The target is small ribosomal subunit protein uS9 from Mycoplasmoides gallisepticum.

Target sequence: MAVVTFKGLGRRKSSTALVKLTPGSGKLVINNRKAEDYFPNKIVIQDMRQPLEVTKTASIYDINVVVNGGGFTGQAGAIRLGIARALVNMNPELKKQLKQHKLVTRDARVKERKKFGLYGARRAPQFTKR

Starting minibinder sequence: SEEEEREEREDKLMMMIYDVIEDPSYSRAEKIRILQSVLRNIARNADLYDEEFYEQVLNFLRDLQ

Predicted starting complex, target first:
């Protein structure tokens, strides 16, 4: 019997996180480790759990995260966004509430993104020349 | 919008990458080959992707090597 799973993808800087929610008791596992073992700073763990706190769903889902790339700050942001998106996938009505707390968008972005080829072609010696 | 379409395209591709990476039926060499093919596709279609996204995909390849 398949278990109901809700997925959300978060990306922050060069970090990506795939978040999977399954019915459970609020356990947070990151890359097959307890969250406290992966992130030693409890404030970081509290920040990434904000979407669960806002929607009052912190005790009804287990959260499994696979995160790649970047540093701890980027990974934590990617996880928080991934959790928010998984919750919206679970219940779209939560989107408004999460948006009011700025948890469903990459809202820290101030600059326009650059397309891959155009940016690379314009930078004098950023990469291997030629 | 164009940015929303690009982000959705990137998110879908990243989800597929996670599916491959986590699938035990793929050997390490097969995962590397698939990621190299994805990176070549991104480079050929650079107008469709952000440089940030290329780096994110490249991270998976680095981790496998």
């Amino acid at each position: 019997m398949a278990v109901v799973t809700f997925k959300g993808l978060g990306r922050r800087k060069s970090s990506t996180a795939l978040v999977k929610l399954t019915p459970g008791s609020g356990k947070l596992v990151i890359n097959n480790r307890k969250a406290e073992d992966y992130f030693p700073n409890k404030i970081v763990i509290q920040d990434m759990r904000q979407p669960l706190e806002v929607t009052k769903t912190a005790s009804i889902y287990d959260i499994n995260v696979v995160v790649n790339g970047g540093g701890f700050t980027g990974q934590a942001g990617a996880i928080r966004l991934g959790i928010a998106r998984a919750l919206v996938n679970m219940n779209p009505e939560l989107k408004k509430q999460l948006k009011q707390h700025k948890l469903v968008t990459r809202d820290a972005r101030v600059k326009e993104r650059k397309k891959f080829g155009l940016y690379g072609a314009r930078r004098a010696p950023q990469f291997t020349k030629r | 919008s164009e940015e929303e379409e690009r982000e959705e395209r990137e998110d879908k591709l990243m989800m597929m990458i996670y599916d491959v990476i986590e699938d035990p039926s793929y050997s390490r060499a097969e995962k590397i080959r698939i990621l190299q093919s994805v990176l070549r596709n991104i480079a050929r279609n650079a107008d469709l992707y952000d440089e940030e996204f290329y780096e994110q995909v490249l991270n998976f390849l680095r981790d496998l090597q």

All structures and binding outcomes described here are computed, not measured.

Trial 1 makes Glu10Ala/Asn59Gln in the starting design. In the binder's first helix, Glu10 forms a salt bridge with target Arg11; in its third, Asn59 hydrogen bonds to the backbone of target Ser14 and rests against Gly69. Predicted affinity decreases, and the starting design remains the running best. The variant cannot be placed reliably on the target. Losing a charge pair or lengthening a well-placed amide could each be responsible.

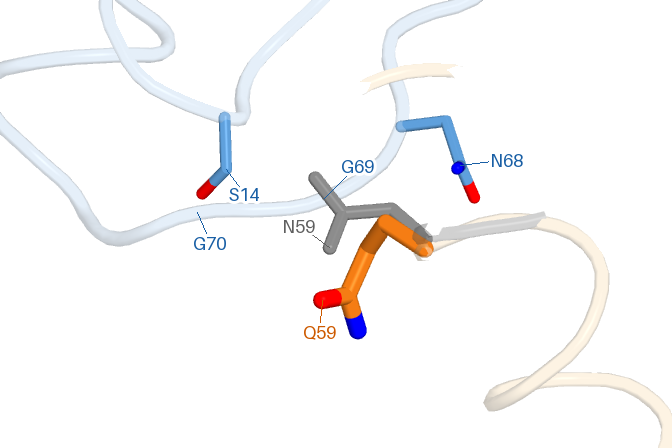
Asn59Gln near target Ser14, Asn68 and Gly69, with the old binder overlaid on the new pose, the old side chain gray, the new one orange and target residues blue. Dashes in these pictures mark polar contacts in a single prediction; the text counts only contacts that most of the models share.

Trial 2 makes Glu51Phe in the third helix, where Glu51 shares a backbone hydrogen bond with target Lys114 and lies against Phe116. The variant is far superior by the score and becomes the running best. Phe51 meets target Phe127 instead, while binder Met14 gains contact with target Arg11 and binder Tyr18 loses its hydrogen bonds. Pairing aromatic rings may suit this particular pose, although the gain could also reflect the wider rearrangement.

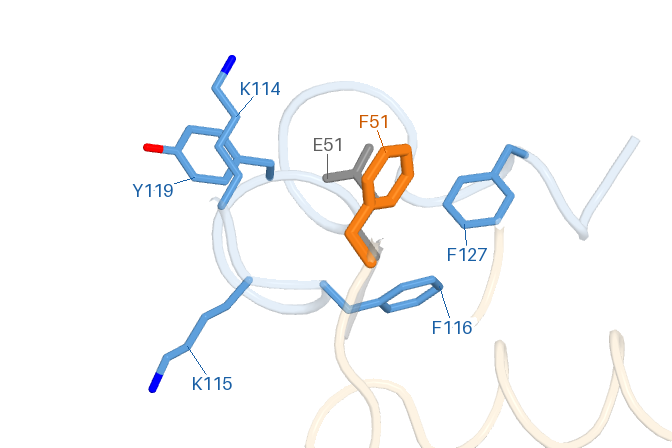
Glu51Phe with target Lys114, Phe116 and Phe127.

Trial 3 shortens a third-helix side chain with Gln56Asn. Gln56 hydrogen bonds to target Arg11 and the Lys13 backbone, and touches Ser14 and Thr16. The modelled interaction gets much weaker, so glutamine stays. Asn56 still bonds to target Arg11, but switches to the Ser14 backbone and loses the packing as the binder shifts. The extra methylene of glutamine probably lets it bond and pack at once.

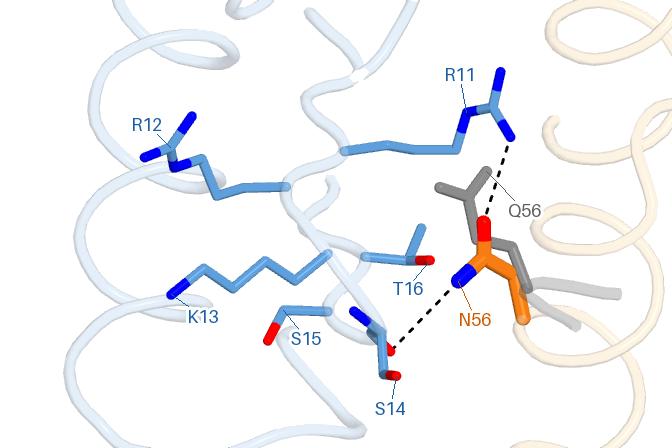
Gln56Asn among target Arg11, Lys13, Ser14 and Thr16.

Trial 4 tests Glu10Trp/Ala43Gln. Binder Glu10 pairs with target Arg11, while Ala43, in the binder's second helix, has no steady partner. The result is probably inferior by the score and is set aside. In a shifted pose, Trp10 lies against target Arg11, and Gln43 reaches target Phe116. This packing may not repay the lost salt bridge, but the effects of the two mutations cannot be separated.

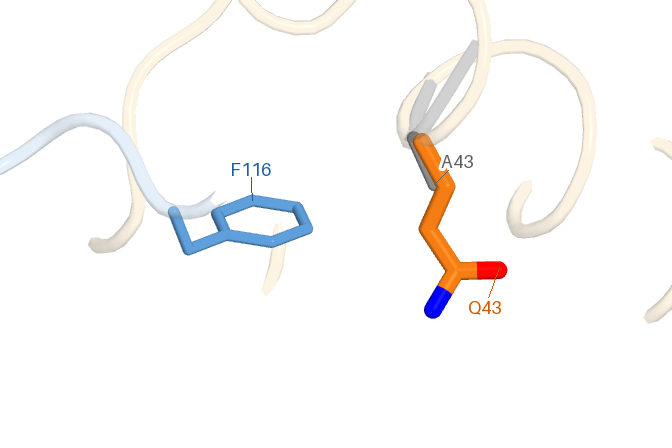
Ala43Gln beside target Phe116, with the old binder overlaid on the new pose.

Trial 5 makes Glu22Asp in the first helix, where Glu22 forms a salt bridge with target Lys20. The mutation is expected to hurt and is dropped. Asp22 keeps the bridge, and binder Glu3 and Glu7 gain bridges to target Arg113, so the contacts do not explain the loss.

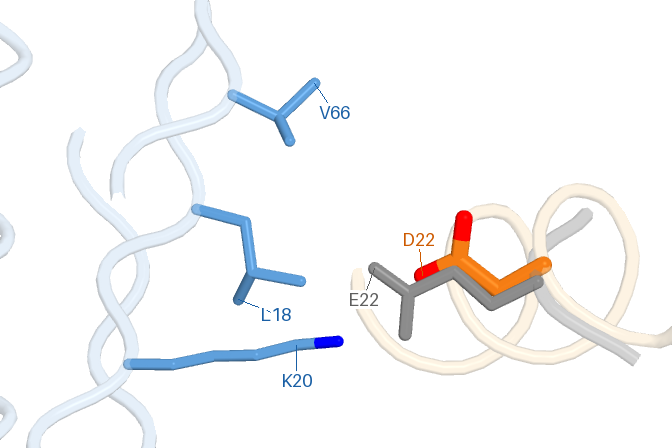
Glu22Asp with target Leu18, Lys20 and Val66.

Trial 6 introduces Leu58Arg at a third-helix position with no consistent target contact. Predicted affinity increases, and Arg58 is carried forward. The pose shifts, but the arginine only grazes target Arg130, which has the same charge. The benefit is presumably indirect.

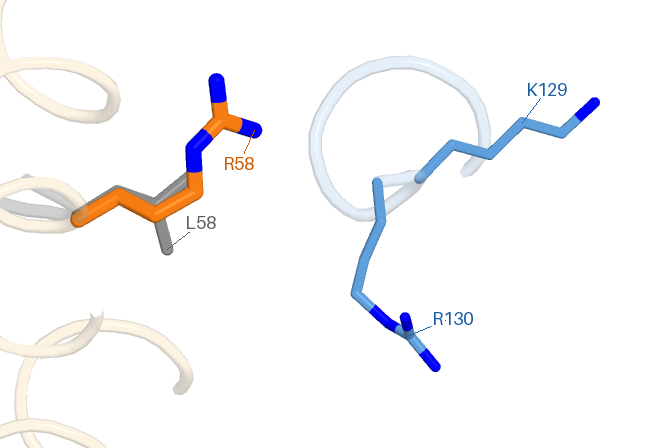
Leu58Arg near target Lys129 and Arg130.

Trial 7 makes Glu52Ile, also in the third helix. In the running best, Glu52 leans on target Lys13 without forming a salt bridge. The modelled interaction gets slightly stronger, and the mutation is kept. With the binder repositioned, Ile52 touches both Lys13 and Ser14 of the target. A branched hydrocarbon may fit the aliphatic stem of lysine better than an unpaired acid does.

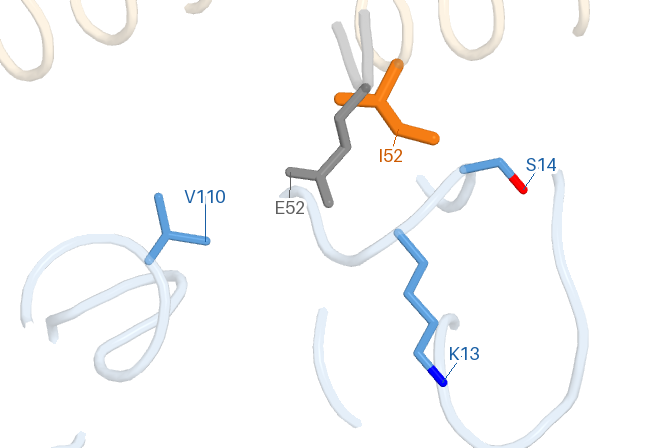
Glu52Ile with target Lys13, Ser14 and Val110.

Trial 8 places Glu4Trp near the start of the first helix, where Glu4 has no lasting contact with the target. Predicted affinity decreases sharply, and Glu4 stays. Trp4 finds no partner either, but the binder moves: its Tyr18, Gln56 and Phe60 lose their packing against target Thr16, Arg11 and Asn68, respectively. Those distant losses may account for the result, though why the mutation moves the binder is unclear.

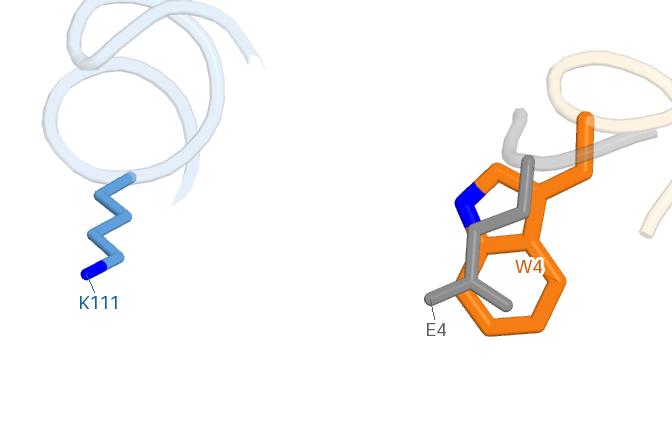
Glu4Trp shown with target Lys111.

Trial 9 tests Phe60Ile in the third helix, where the phenyl ring rests against target Asn68. By the score, this variant is inferior to the running best. Ile60 hardly reaches that asparagine, and binder Asp63 loses its hydrogen bond to it as the pose changes. Isoleucine is hydrophobic too, but seems to lack the reach and flat face of the ring.

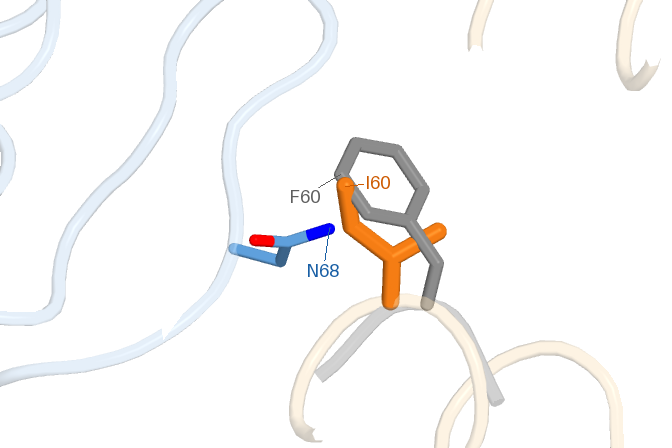
Phe60Ile beside target Asn68, with the old binder overlaid on the new pose.

Trial 10 replaces the same ring, still against target Asn68, with an acid through Phe60Glu. The modelled interaction gets far weaker, and phenylalanine is retained. No dependable pose emerges, so there are no new contacts to examine. Together, the two substitutions suggest that this position prefers a large, uncharged surface.

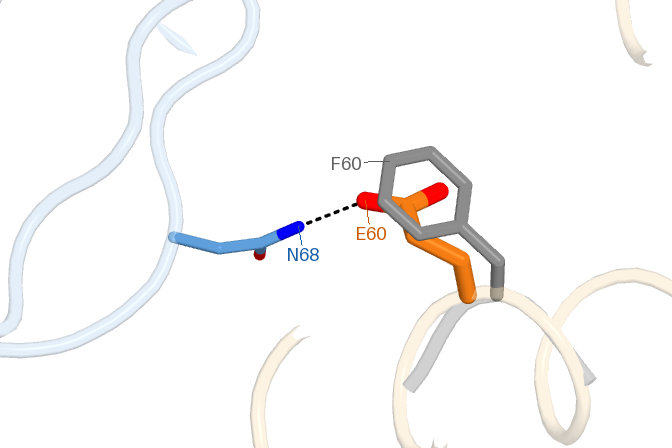
Phe60Glu and target Asn68, with the old binder overlaid on the new pose.

Trial 11 makes Asp11Val in the first helix. Asp11 forms salt bridges with target Arg11 and Arg85 and touches Leu9. This mutation is expected to hurt badly and is not kept. Val11 preserves only the leucine contact, and in the altered pose binder Met15 parts from target Leu18. The likely cause is the removal of a negative charge shared by neighboring arginines.

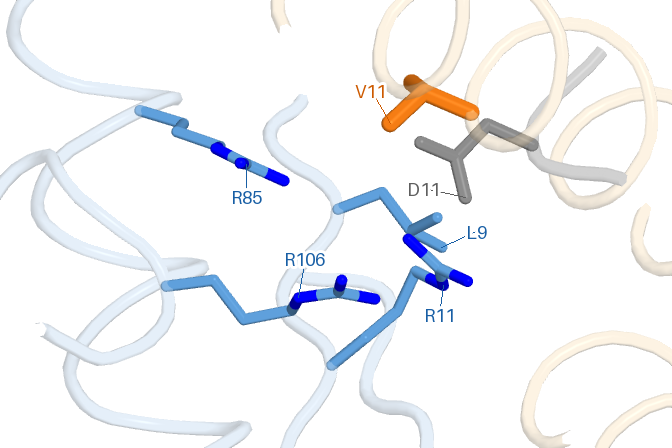
Asp11Val among target Leu9, Arg11 and Arg85.

Trial 12 makes Glu7Trp one helical turn earlier, where Glu7 lies along target Arg106 and pairs with its charge. Predicted affinity decreases, leaving the running best unchanged. The binder shifts, and Trp7 contacts target Arg11 and Arg106. An indole can stack favorably on arginine, but here it appears to be worth less than the salt bridge.

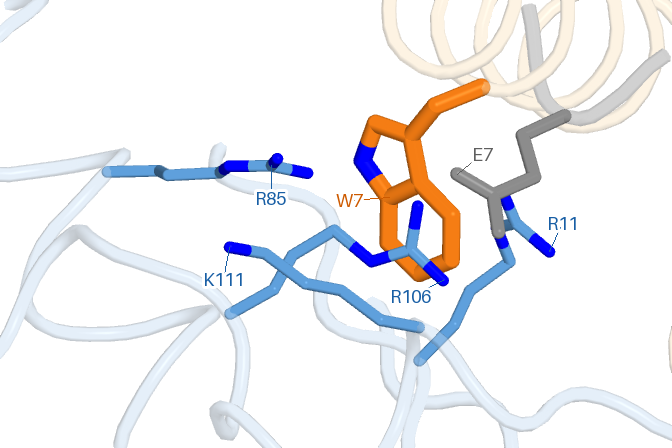
Glu7Trp with target Arg11, Arg85 and Arg106.

Trial 13 combines Ala43Leu/Phe51Glu. In the running best, neither Ala43 nor Phe51 touches the target steadily, the ring having lost its earlier partner. Predicted affinity stays about the same, and the pair is not adopted. Leu43 meets target Phe116 and Arg122, and Glu51 recovers its contacts with target Lys114 and Phe116. Losses in the shifted pose may offset these gains: binder Ile52 leaves target Ser14, and binder Asp63 no longer bonds to target Asn68.

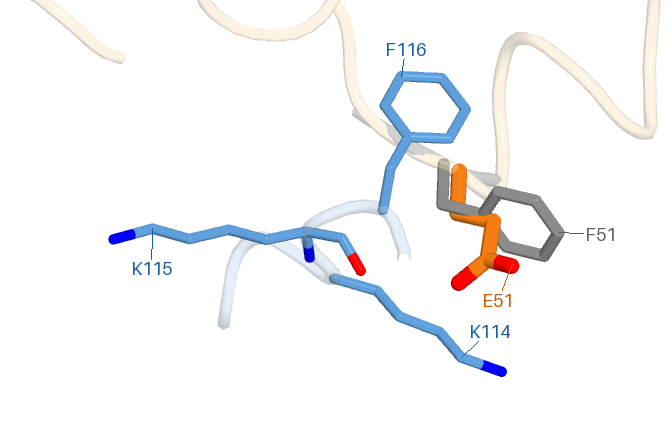
Phe51Glu near target Lys114 and Phe116, with the old binder overlaid on the new pose.

Trial 14 makes Asp11Glu/Met15Glu in the first helix. Asp11 bridges target Arg11 and Arg85 and touches Leu9, while binder Met15 covers target Lys7, Leu9 and Leu18. The variant is far inferior by the score and is discarded. As the pose moves, Glu11 keeps the bridges but leaves target Leu9, which Glu15 only brushes. Placing a charge on a hydrophobic patch is a plausible cause, although the longer acid at position 11 may contribute.

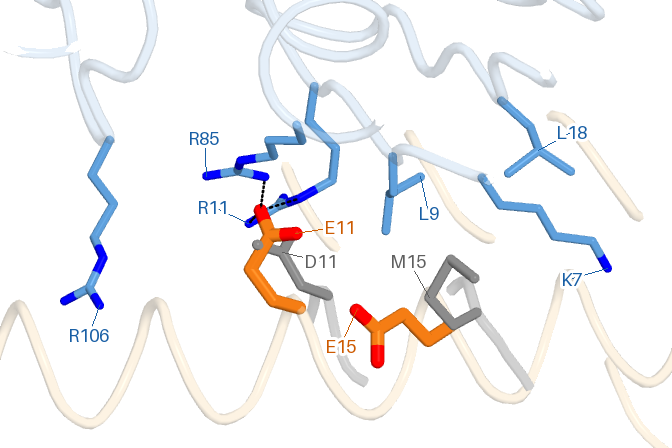
Asp11Glu/Met15Glu with target Lys7, Leu9, Arg11, Leu18 and Arg85.

Trial 15 tests Ala46Pro/Phe51Glu. Ala46 lies in the loop before the binder's third helix and, like Phe51, has no regular target partner. The modelled interaction gets slightly stronger, and both mutations are kept. Neither new residue makes a steady contact, but the pose adjusts and binder Tyr18 settles against target Val66. Proline may stiffen the loop, though neither mutation can be credited alone.

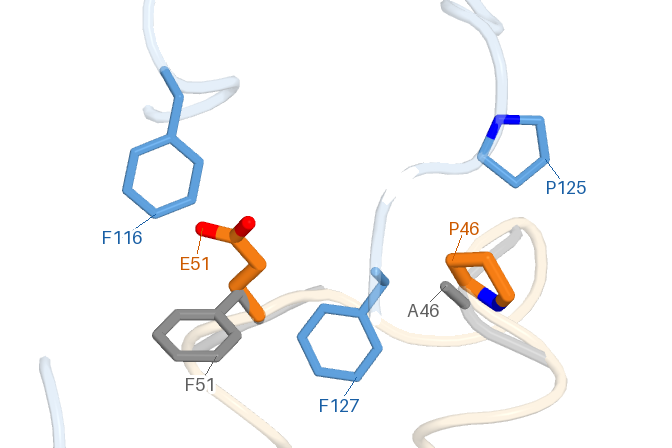
Ala46Pro/Phe51Glu with target Phe116, Pro125 and Phe127, the old binder overlaid on the new pose.

The best design overall carries Ala46Pro/Glu52Ile/Leu58Arg, with position 51 back at its original glutamate. It is far superior to the starting design by the score, and its interface is predicted with confidence.

Final sequence: SEEEEREEREDKLMMMIYDVIEDPSYSRAEKIRILQSVLRNIARNPDLYDEIFYEQVRNFLRDLQ

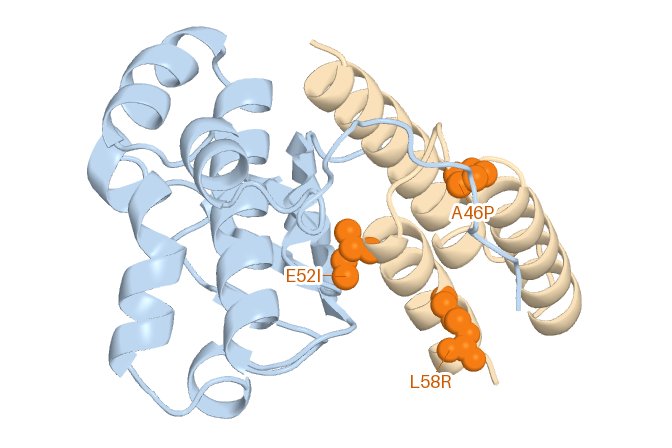
The final complex, with the target pale blue, the binder pale orange and the side chains that differ from the start as orange spheres.

Against this target, the predictions favor a first helix that combines acids with a hydrophobic stripe. Binder Glu7 pairs with target Arg106, Glu10 with target Arg11, Asp11 with target Arg11 and Arg85, and Glu22, preferred over aspartate, with target Lys20. Binder Met14, Met15 and Tyr18 cover the target surface around Leu9, Thr16 and Leu18.

On the binder's third helix, they favor isoleucine at 52 against target Lys13 and Ser14, the long amide of Gln56 at target Arg11, and an aromatic ring at 60 against target Asn68. Binder Asn59 and Asp63 add hydrogen bonds, though neither is tested alone.

The predictions argue against trading salt-bridging acids for hydrophobic groups, shortening Gln56, or putting an acid at binder position 60 or, less certainly, 15. Positions with little direct contact, such as 4 and 58, also deserve care, because mutations there can move the whole binder and change predicted affinity in either direction.